Side-chain swaps in a nanobody against a Gilsonvirus ferritin/DPS domain-containing protein

Target sequence: MNANLEEILGGLITASLQTKDFHWNLRGREFLYLHPMLDELYADLNGYADTLAERARAIGQHVTGSVEYSYTSEPIRFDEAVDELSSHLNTNSVHIKNALSQYENDLATQDVLIEIQRGLDKWTWMFNESLS

Starting nanobody sequence: EVQLVESGGGLVQPGGSLRLSCAASGFRIRYYPAIGWVRRAPGKGEELVAYIVIADGTTDYADSVKGRFTISADISKNTAYLQMNSLRVEDTAVYYCAKVVSKRRGRVRHWGQGTLVTVSS

Predicted starting complex, target first:
């Protein structure tokens, strides 16, 4: 897979849109626990996207944040949301891992990618621990 | 509007082959964890017959189809495929392409109307 920074950016933005869709449509008794956490995740994902896009621009790469995404806007319950989001977060982390070798001679970019990967892995871990 | 549009079904004799296609729109399969195929036979429940993990290409199959069916994806065409070989009468079903939301729990979301596969003489 070609793991350029634009492709990673698209994945982060896609995950953030999915997160907000679930934030709006979450239903059930776990609402009070997950609803605010989804907004925290949304903020973190957009921070990762911003950091990545700015680094790409700083090293002369063109990036666009355009992704194809349509909100489902269907009611979703806790376990479904967490399952799908943890899978999205893991997929983004794998894409970053696969890109690291491409930047072995650009430690500053590699450091940005590793920082984002650690953030994604922490969220993935927390979501996986919350599954019954 | 997120859509998964299935095609390629039809009538085929036992032992025959069909290739199903799943064209995605409203999202990029490259950014989604896994895509799979579910079938519903008359009088039976749903069966997840195959899925592919997009990031690394890992595939898995139900025991009922293992060795006969092959799932694949073409990221550039935003399309997933199910190659069905050595078809049997019991493979007769409506086949749905689906987002796989949990590989661990086998959860999927259905997005289209499906494509009918009929295996009969």
């Amino acid at each position: 897979m070609n793991a350029n920074l634009e492709e990673i950016l698209g994945g982060l933005i896609t995950a953030s849109l999915q997160t907000k869709d679930f934030h709006w449509n979450l239903r059930g008794r776990e609402f009070l626990y997950l609803h605010p956490m989804l907004d925290e995740l949304y903020a973190d994902l957009n921070g990762y996207a911003d950091t990545l896009a700015e680094r790409a621009r700083a090293i002369g790469q063109h990036v666009t944040g355009s992704v194809e995404y349509s909100y489902t806007s269907e009611p979703i319950r806790f376990d479904e949301a967490v399952d799908e989001l943890s899978s999205h977060l893991n997929t983004n982390s794998v894409h970053i891992k696969n890109a690291l070798s491409q930047y072995e001679n650009d430690l500053a970019t590699q450091d940005v990618l590793i920082e984002i990967q650690r953030g994604l892995d922490k969220w993935t871990w927390m979501f996986n621990e919350s599954l019954s | 509007e997120v859509q998964l549009v299935e095609s390629g079904g039809g009538l085929v004799q036992p032992g025959g082959s069909l290739r199903l296609s799943c064209a995605a729109s409203g999202f990029r399969i490259r950014y989604y964890p896994a895509i799979g195929w579910v079938r519903r036979a008359p009088g039976k429940g749903e069966e997840l017959v195959a899925y592919i993990v997009i990031a690394d290409g890992t595939t898995d199959y139900a025991d009922s189809v293992k060795g006969r069916f092959t799932i694949s994806a073409d990221i550039s065409k935003n399309t997933a495929y199910l190659q069905m070989n050595s078809l049997r009468v019991e493979d007769t079903a409506v086949y749905y392409c689906a987002k796989v939301v949990s590989k661990r729990r086998g959860r999927v979301r259905h997005w289209g109307q499906g494509t009918l596969v009929t295996v009969s003489s």

The site on this Gilsonvirus ferritin/DPS domain-containing protein is mostly helical. The nanobody's CDR1 loop lies against target E7, G10, G11, T14, S87 and H88, CDR2 reaches V94, and CDR3 faces an acidic patch around D83 and E84. Residues are numbered sequentially along each chain, not by an antibody scheme.

All structures and binding changes here are computed, not measured. Each variant is made from, and compared with, the best design so far, called the parent.

Binder P33, in CDR1, rests against target S87 and H88. For the P33Y variant, what is the direction of any change in binding? Upward: predicted binding improves greatly, and this becomes the parent. Y33 touches only S87, and binder Y32 moves from target E84 to T14. The contacts do not clearly explain the gain, though replacing rigid proline may let the loop settle better.

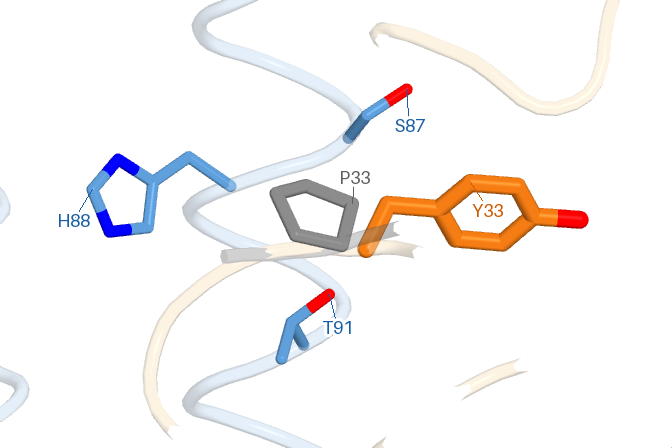
P33Y is shown with the old side chain gray, the new one orange, and target S87, H88 and T91 blue. These views use one predicted model apiece and draw its polar contacts as dashes; the discussion ignores those that don't recur across predictions.

Binder Y33 touches target S87, while A55 in CDR2 meets target V94 and hydrogen-bonds through its backbone to N98. Does Y33T/A55K leave binding unchanged? No, predicted binding falls sharply, so the parent stays. The variant cannot be placed reliably on the target, and neither swap can be singled out.

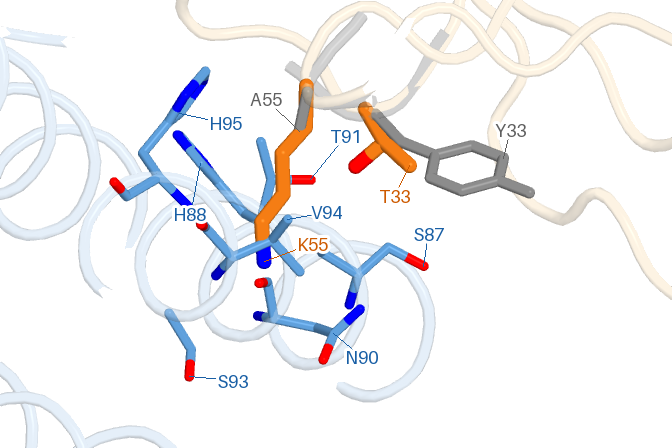
Y33T/A55K is laid onto the parent's pose near target S87, T91, V94 and H95.

Binder Y31 covers target G10, G11 and T14 and hydrogen-bonds to the E7 backbone; V100 in CDR3 has no lasting contact. Which way does affinity move with Y31F/V100I? Predicted affinity stays about level, and the parent is kept. F31 loses the E7 bond but covers the same surface, suggesting that the ring matters more than its hydroxyl.

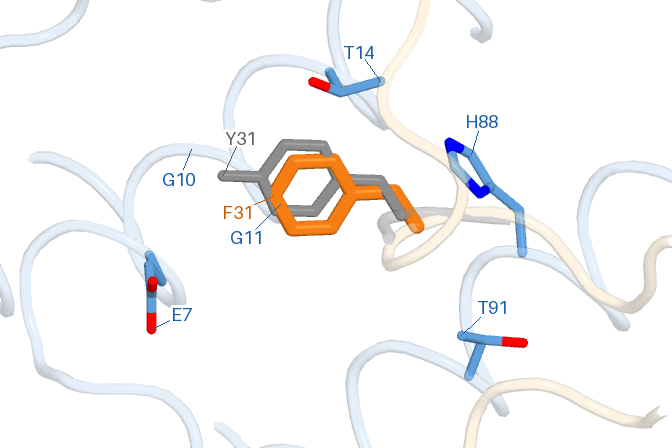
Y31F is shown beside target E7, G10, G11 and T14.

Binder R30, in CDR1, forms a salt bridge with target E7 and a backbone hydrogen bond to H95. For R30F, in what direction does binding change, if any? Upward: modelled binding improves, making this the parent. F30 keeps the backbone bond and lies against target A3, E7 and H95, so broader packing probably outweighs the lost charge pair.

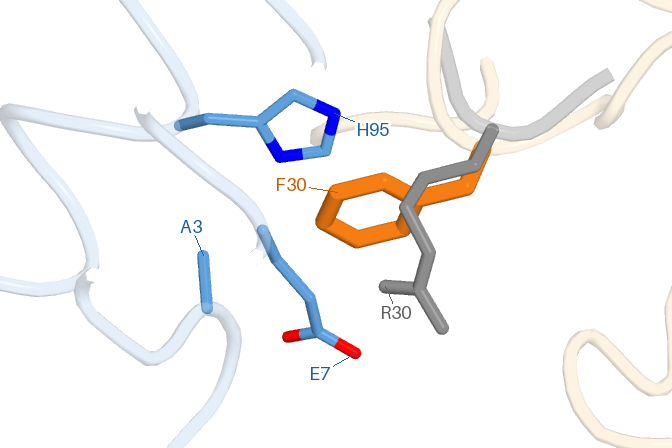
R30F is shown among target A3, E7 and H95.

Binder Y33 still rests on target S87. Does the reversal Y33P leave binding unchanged? No, predicted binding goes down, and tyrosine stays. Proline regains target H88, but binder Y31 loses its backbone bond to that histidine and Y32 leaves target T14. Position 33 thus seems to influence how its neighbors sit.

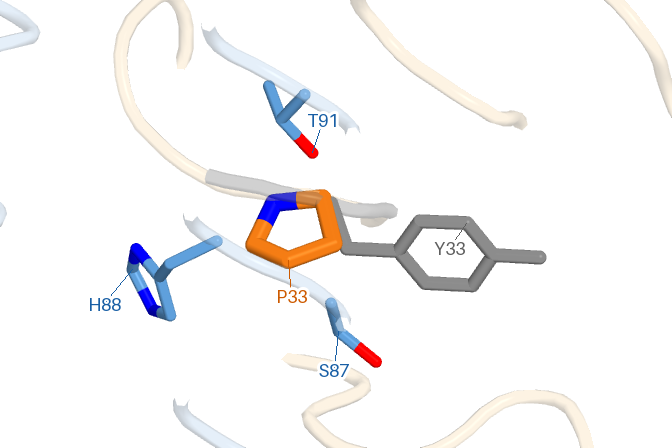
Y33P is shown near target S87, H88 and T91.

Binder Y32, in CDR1, contacts target T14 and H88. Which direction does affinity move with Y32T? Essentially nowhere in the prediction, so the parent remains. T32 only grazes target T91, which suggests that the ring's contacts bring little net benefit.

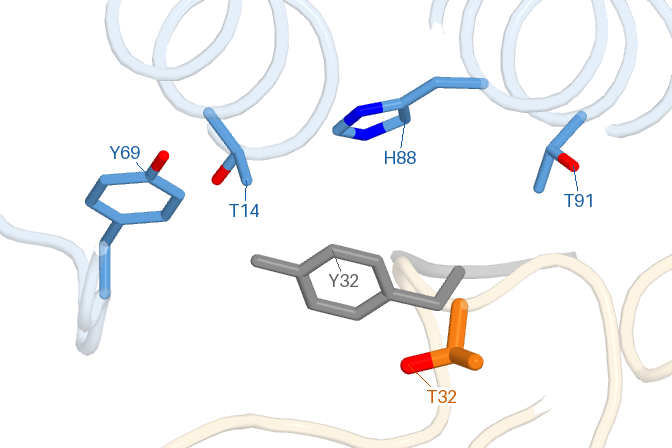
Y32T is shown with target T14, Y69, H88 and T91.

In CDR3, binder S102 hydrogen-bonds to target D83, and R109 forms a salt bridge with target E84. For S102F/R109G, what is the direction of any binding change? Downward: computed binding deteriorates, and the pair is dropped. The pose shifts, F102 reaches target S87, N90, T124 and N128, and G109 has no stable partner. Losing the links to the acidic patch may be responsible, but the swaps are not separated here.

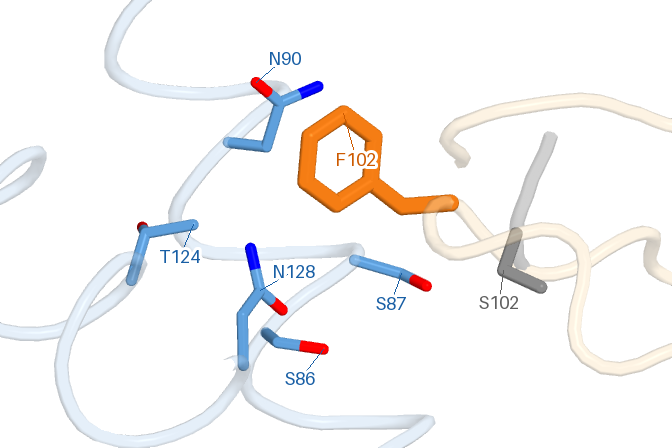
S102F is shown near target S87, N90, T124 and N128, with the parent laid onto the new pose.

Binder R107, in CDR3, touches target E80 and pairs with D83. Does R107K leave binding unchanged? No, predicted binding declines, and the parent stands. Lysine pairs with E80 instead, and binder S102 loses its packing against D83. Keeping the charge apparently does not preserve the local arrangement.

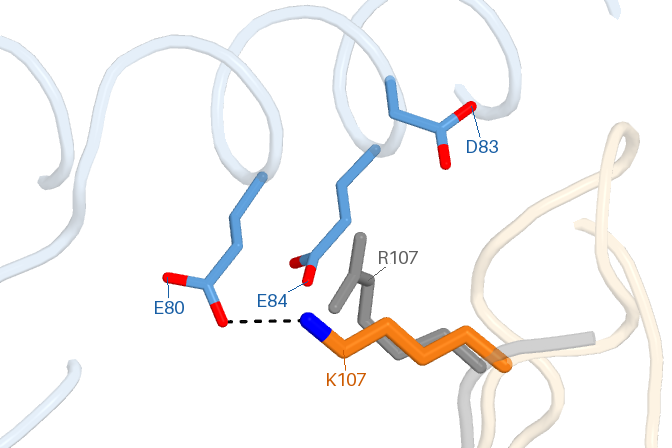
R107K is shown beside target E80, D83 and E84.

Binder A55 sits against target V94 and H95, with its backbone bonded to N98. Which way does affinity move with A55L? Steeply downward in the model, so alanine stays. Leucine touches target T91, V94 and H95, but the N98 bond disappears and binder Y33 leaves target S87. The extra bulk probably props the surfaces apart.

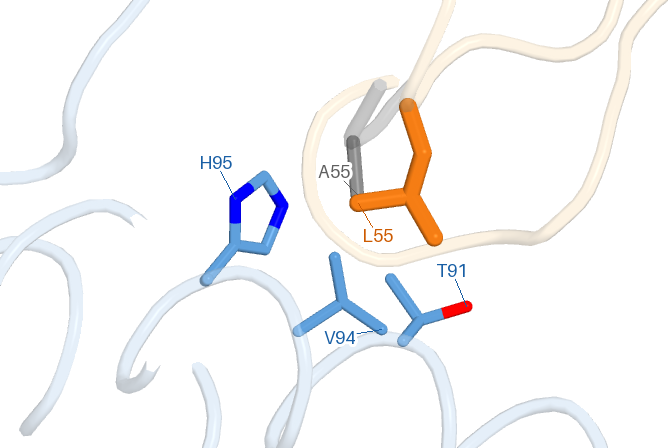
A55L is shown against target T91, V94 and H95.

Binder V101, in CDR3, leans on target E84, which also pairs with binder R109. For V101R/R109H, in what direction does binding change, if any? Downward: predicted binding weakens, and neither swap is kept. R101 forms salt bridges with target E74 and E84, while H109 merely brushes T72. The relocated charge seemingly cannot replace what valine and arginine supply together.

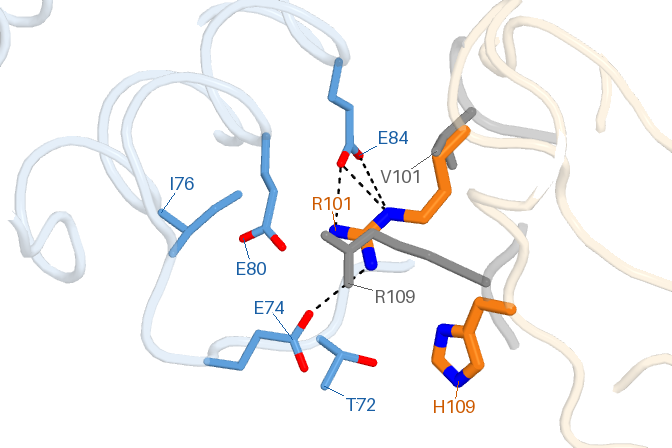
V101R/R109H is shown near target T72, E74 and E84.

Binder S102 nestles against target D83 and hydrogen-bonds to it. Does S102K leave binding unchanged? No, computed binding drops greatly, and serine stays. Despite its positive charge, lysine leaves D83 for target S87 and N90, and CDR1 loses its hold on H88. A long side chain probably cannot fit where serine does.

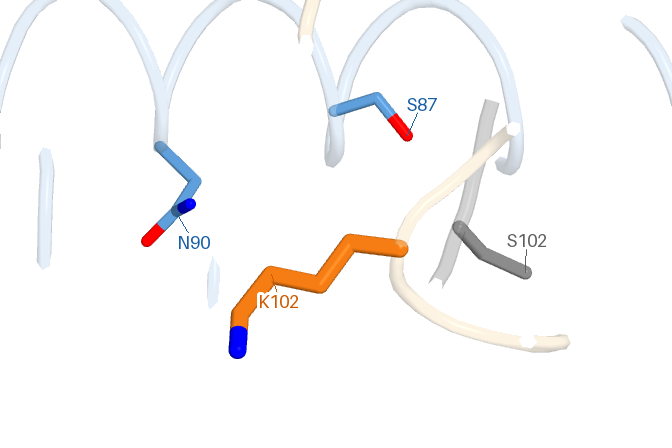
S102K is shown near target S87 and N90, with the parent laid onto the new pose.

The methyl group of binder A55 faces target V94 and H95. Which direction does affinity move with A55G? Predicted affinity moves far downward, and the parent is retained. Glycine keeps the backbone bond to target N98 but loses the packing. Together with A55L, this suggests a space suited to a methyl group, although glycine's flexibility may also cost something.

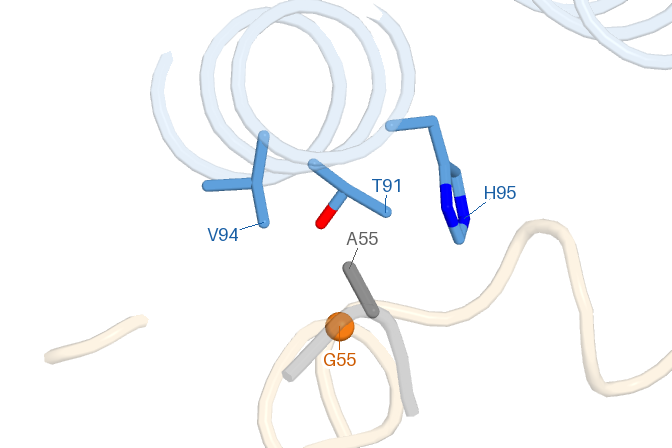
A55G is shown beside target T91, V94 and H95.

In the parent, binder S102 bonds to target D83. For S102P, what is the direction of any binding change? Downward: modelled binding deteriorates severely, and the swap is discarded. Proline only skims target S87, and binder Y31 and Y32 lose contact with target H88. The missing hydroxyl and a constrained backbone could both contribute.

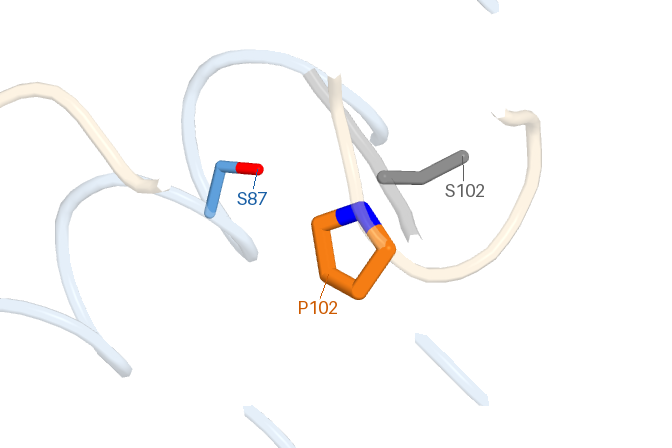
S102P is shown near target S87, with the parent laid onto the new pose.

Binder Y32 contacts target T14 and H88, while binder R107 engages E80 and D83. Does Y32D/R107T leave binding unchanged? No, predicted binding goes up, and this becomes the parent. D32 and T107 only graze target T91 and E84, respectively, but binder R28 now lies against target E7, S102 reaches E84, and the R104 backbone bonds to D83. Shorter side chains may let the loops seat better, though neither swap can take the credit alone.

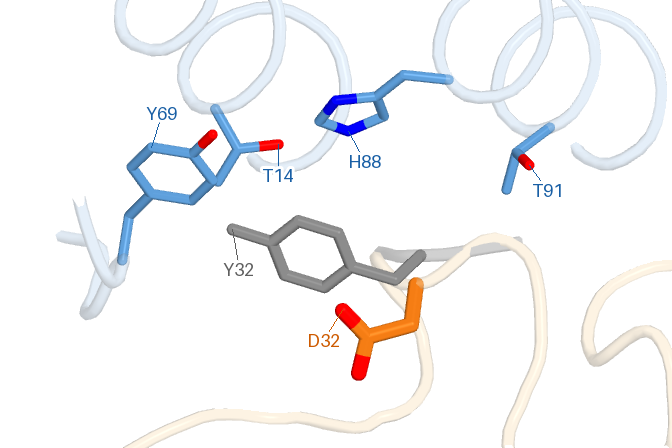
Y32D is shown with target T14, Y69, H88 and T91.

Binder R109 retains its salt bridge to target E84. Which way does affinity move with R109L? Sharply downward in the prediction, so arginine stays. Leucine hardly reaches E84, and binder R28 and Y33 lose target E7 and S87, respectively. The charge pair probably helps hold the whole nanobody in place.

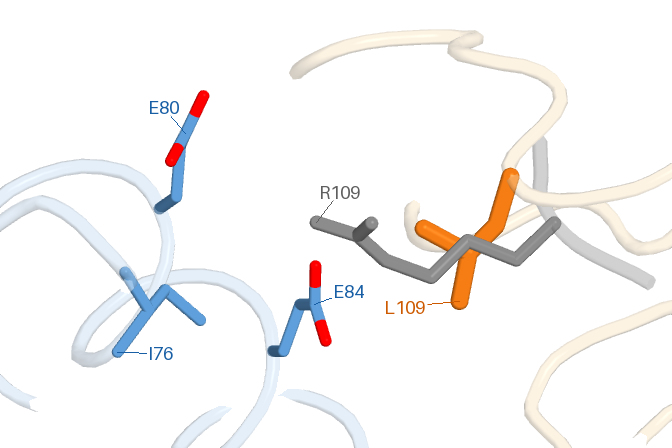
R109L is shown near target I76, E80 and E84.

Binder S102 now touches target E84 as well as bonding to D83. For S102V, in what direction does binding change, if any? Downward: predicted binding is much weaker, and the parent holds. Valine makes no lasting contact, and the backbone of binder K103, R104 and R105 loses its bonds to target S87 and D83. Serine's small, polar side chain appears to organize this stretch.

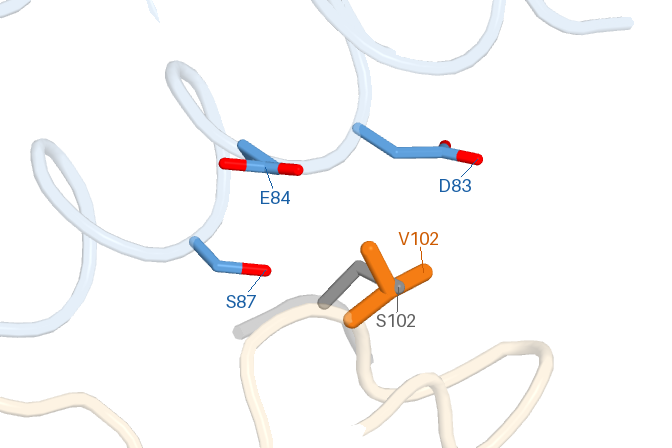
S102V is shown beside target D83, E84 and S87.

With binder S102 against target D83 and E84 in this newer parent, does S102P leave binding unchanged? No, computed binding again falls steeply, and serine is kept. Proline rests on target S87 without bonding to D83, and binder K103 loses its backbone bond to S87. The need for serine's fit seems to hold in both backgrounds.

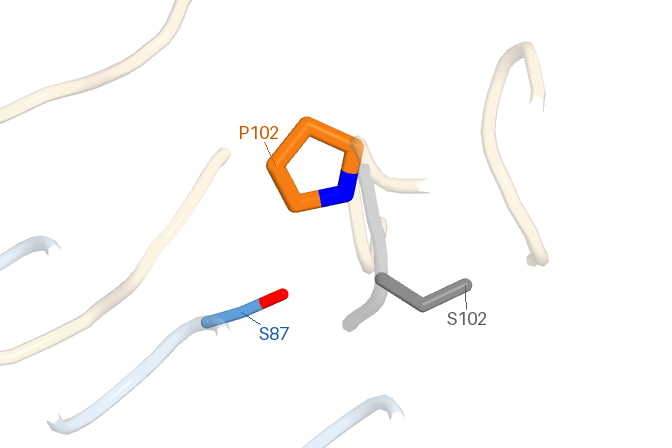
S102P is shown by target S87, with the newer parent laid onto the variant's pose.

The best design carries R30F/Y32D/P33Y/R107T. Its interface is modelled with confidence, and it is predicted to bind far better than the start.

Final nanobody sequence: EVQLVESGGGLVQPGGSLRLSCAASGFRIFYDYAIGWVRRAPGKGEELVAYIVIADGTTDYADSVKGRFTISADISKNTAYLQMNSLRVEDTAVYYCAKVVSKRRGTVRHWGQGTLVTVSS

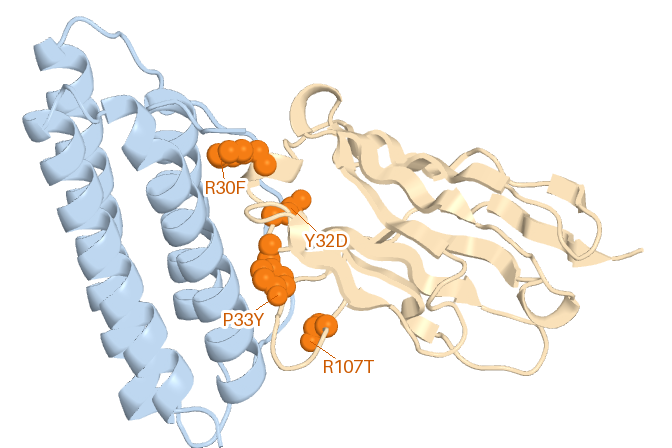
The whole final complex is shown with the target pale blue, the binder pale orange, and side chains that differ from the start as orange spheres.

Against this target, the predictions favor aromatic side chains in CDR1: F30 against target A3, E7 and H95, a ring at 31 over G10, G11 and T14, and Y33 at S87. In CDR2 they favor alanine at 55, filling a tight space by target V94 and H95. In CDR3 they favor small, hydrogen-bonding S102 at target D83 and positively charged R109 at E84, supported by backbone bonds from binder residues 103 to 105. Binder positions 32 and 107 do better as the shorter aspartate and threonine, at least together.

The predictions argue against proline at binder position 33, added bulk or glycine at 55, long, nonpolar or rigid replacements at 102, and removing the arginine at 109. Even beside the acidic patch, a positive charge appears useful only where its side chain fits.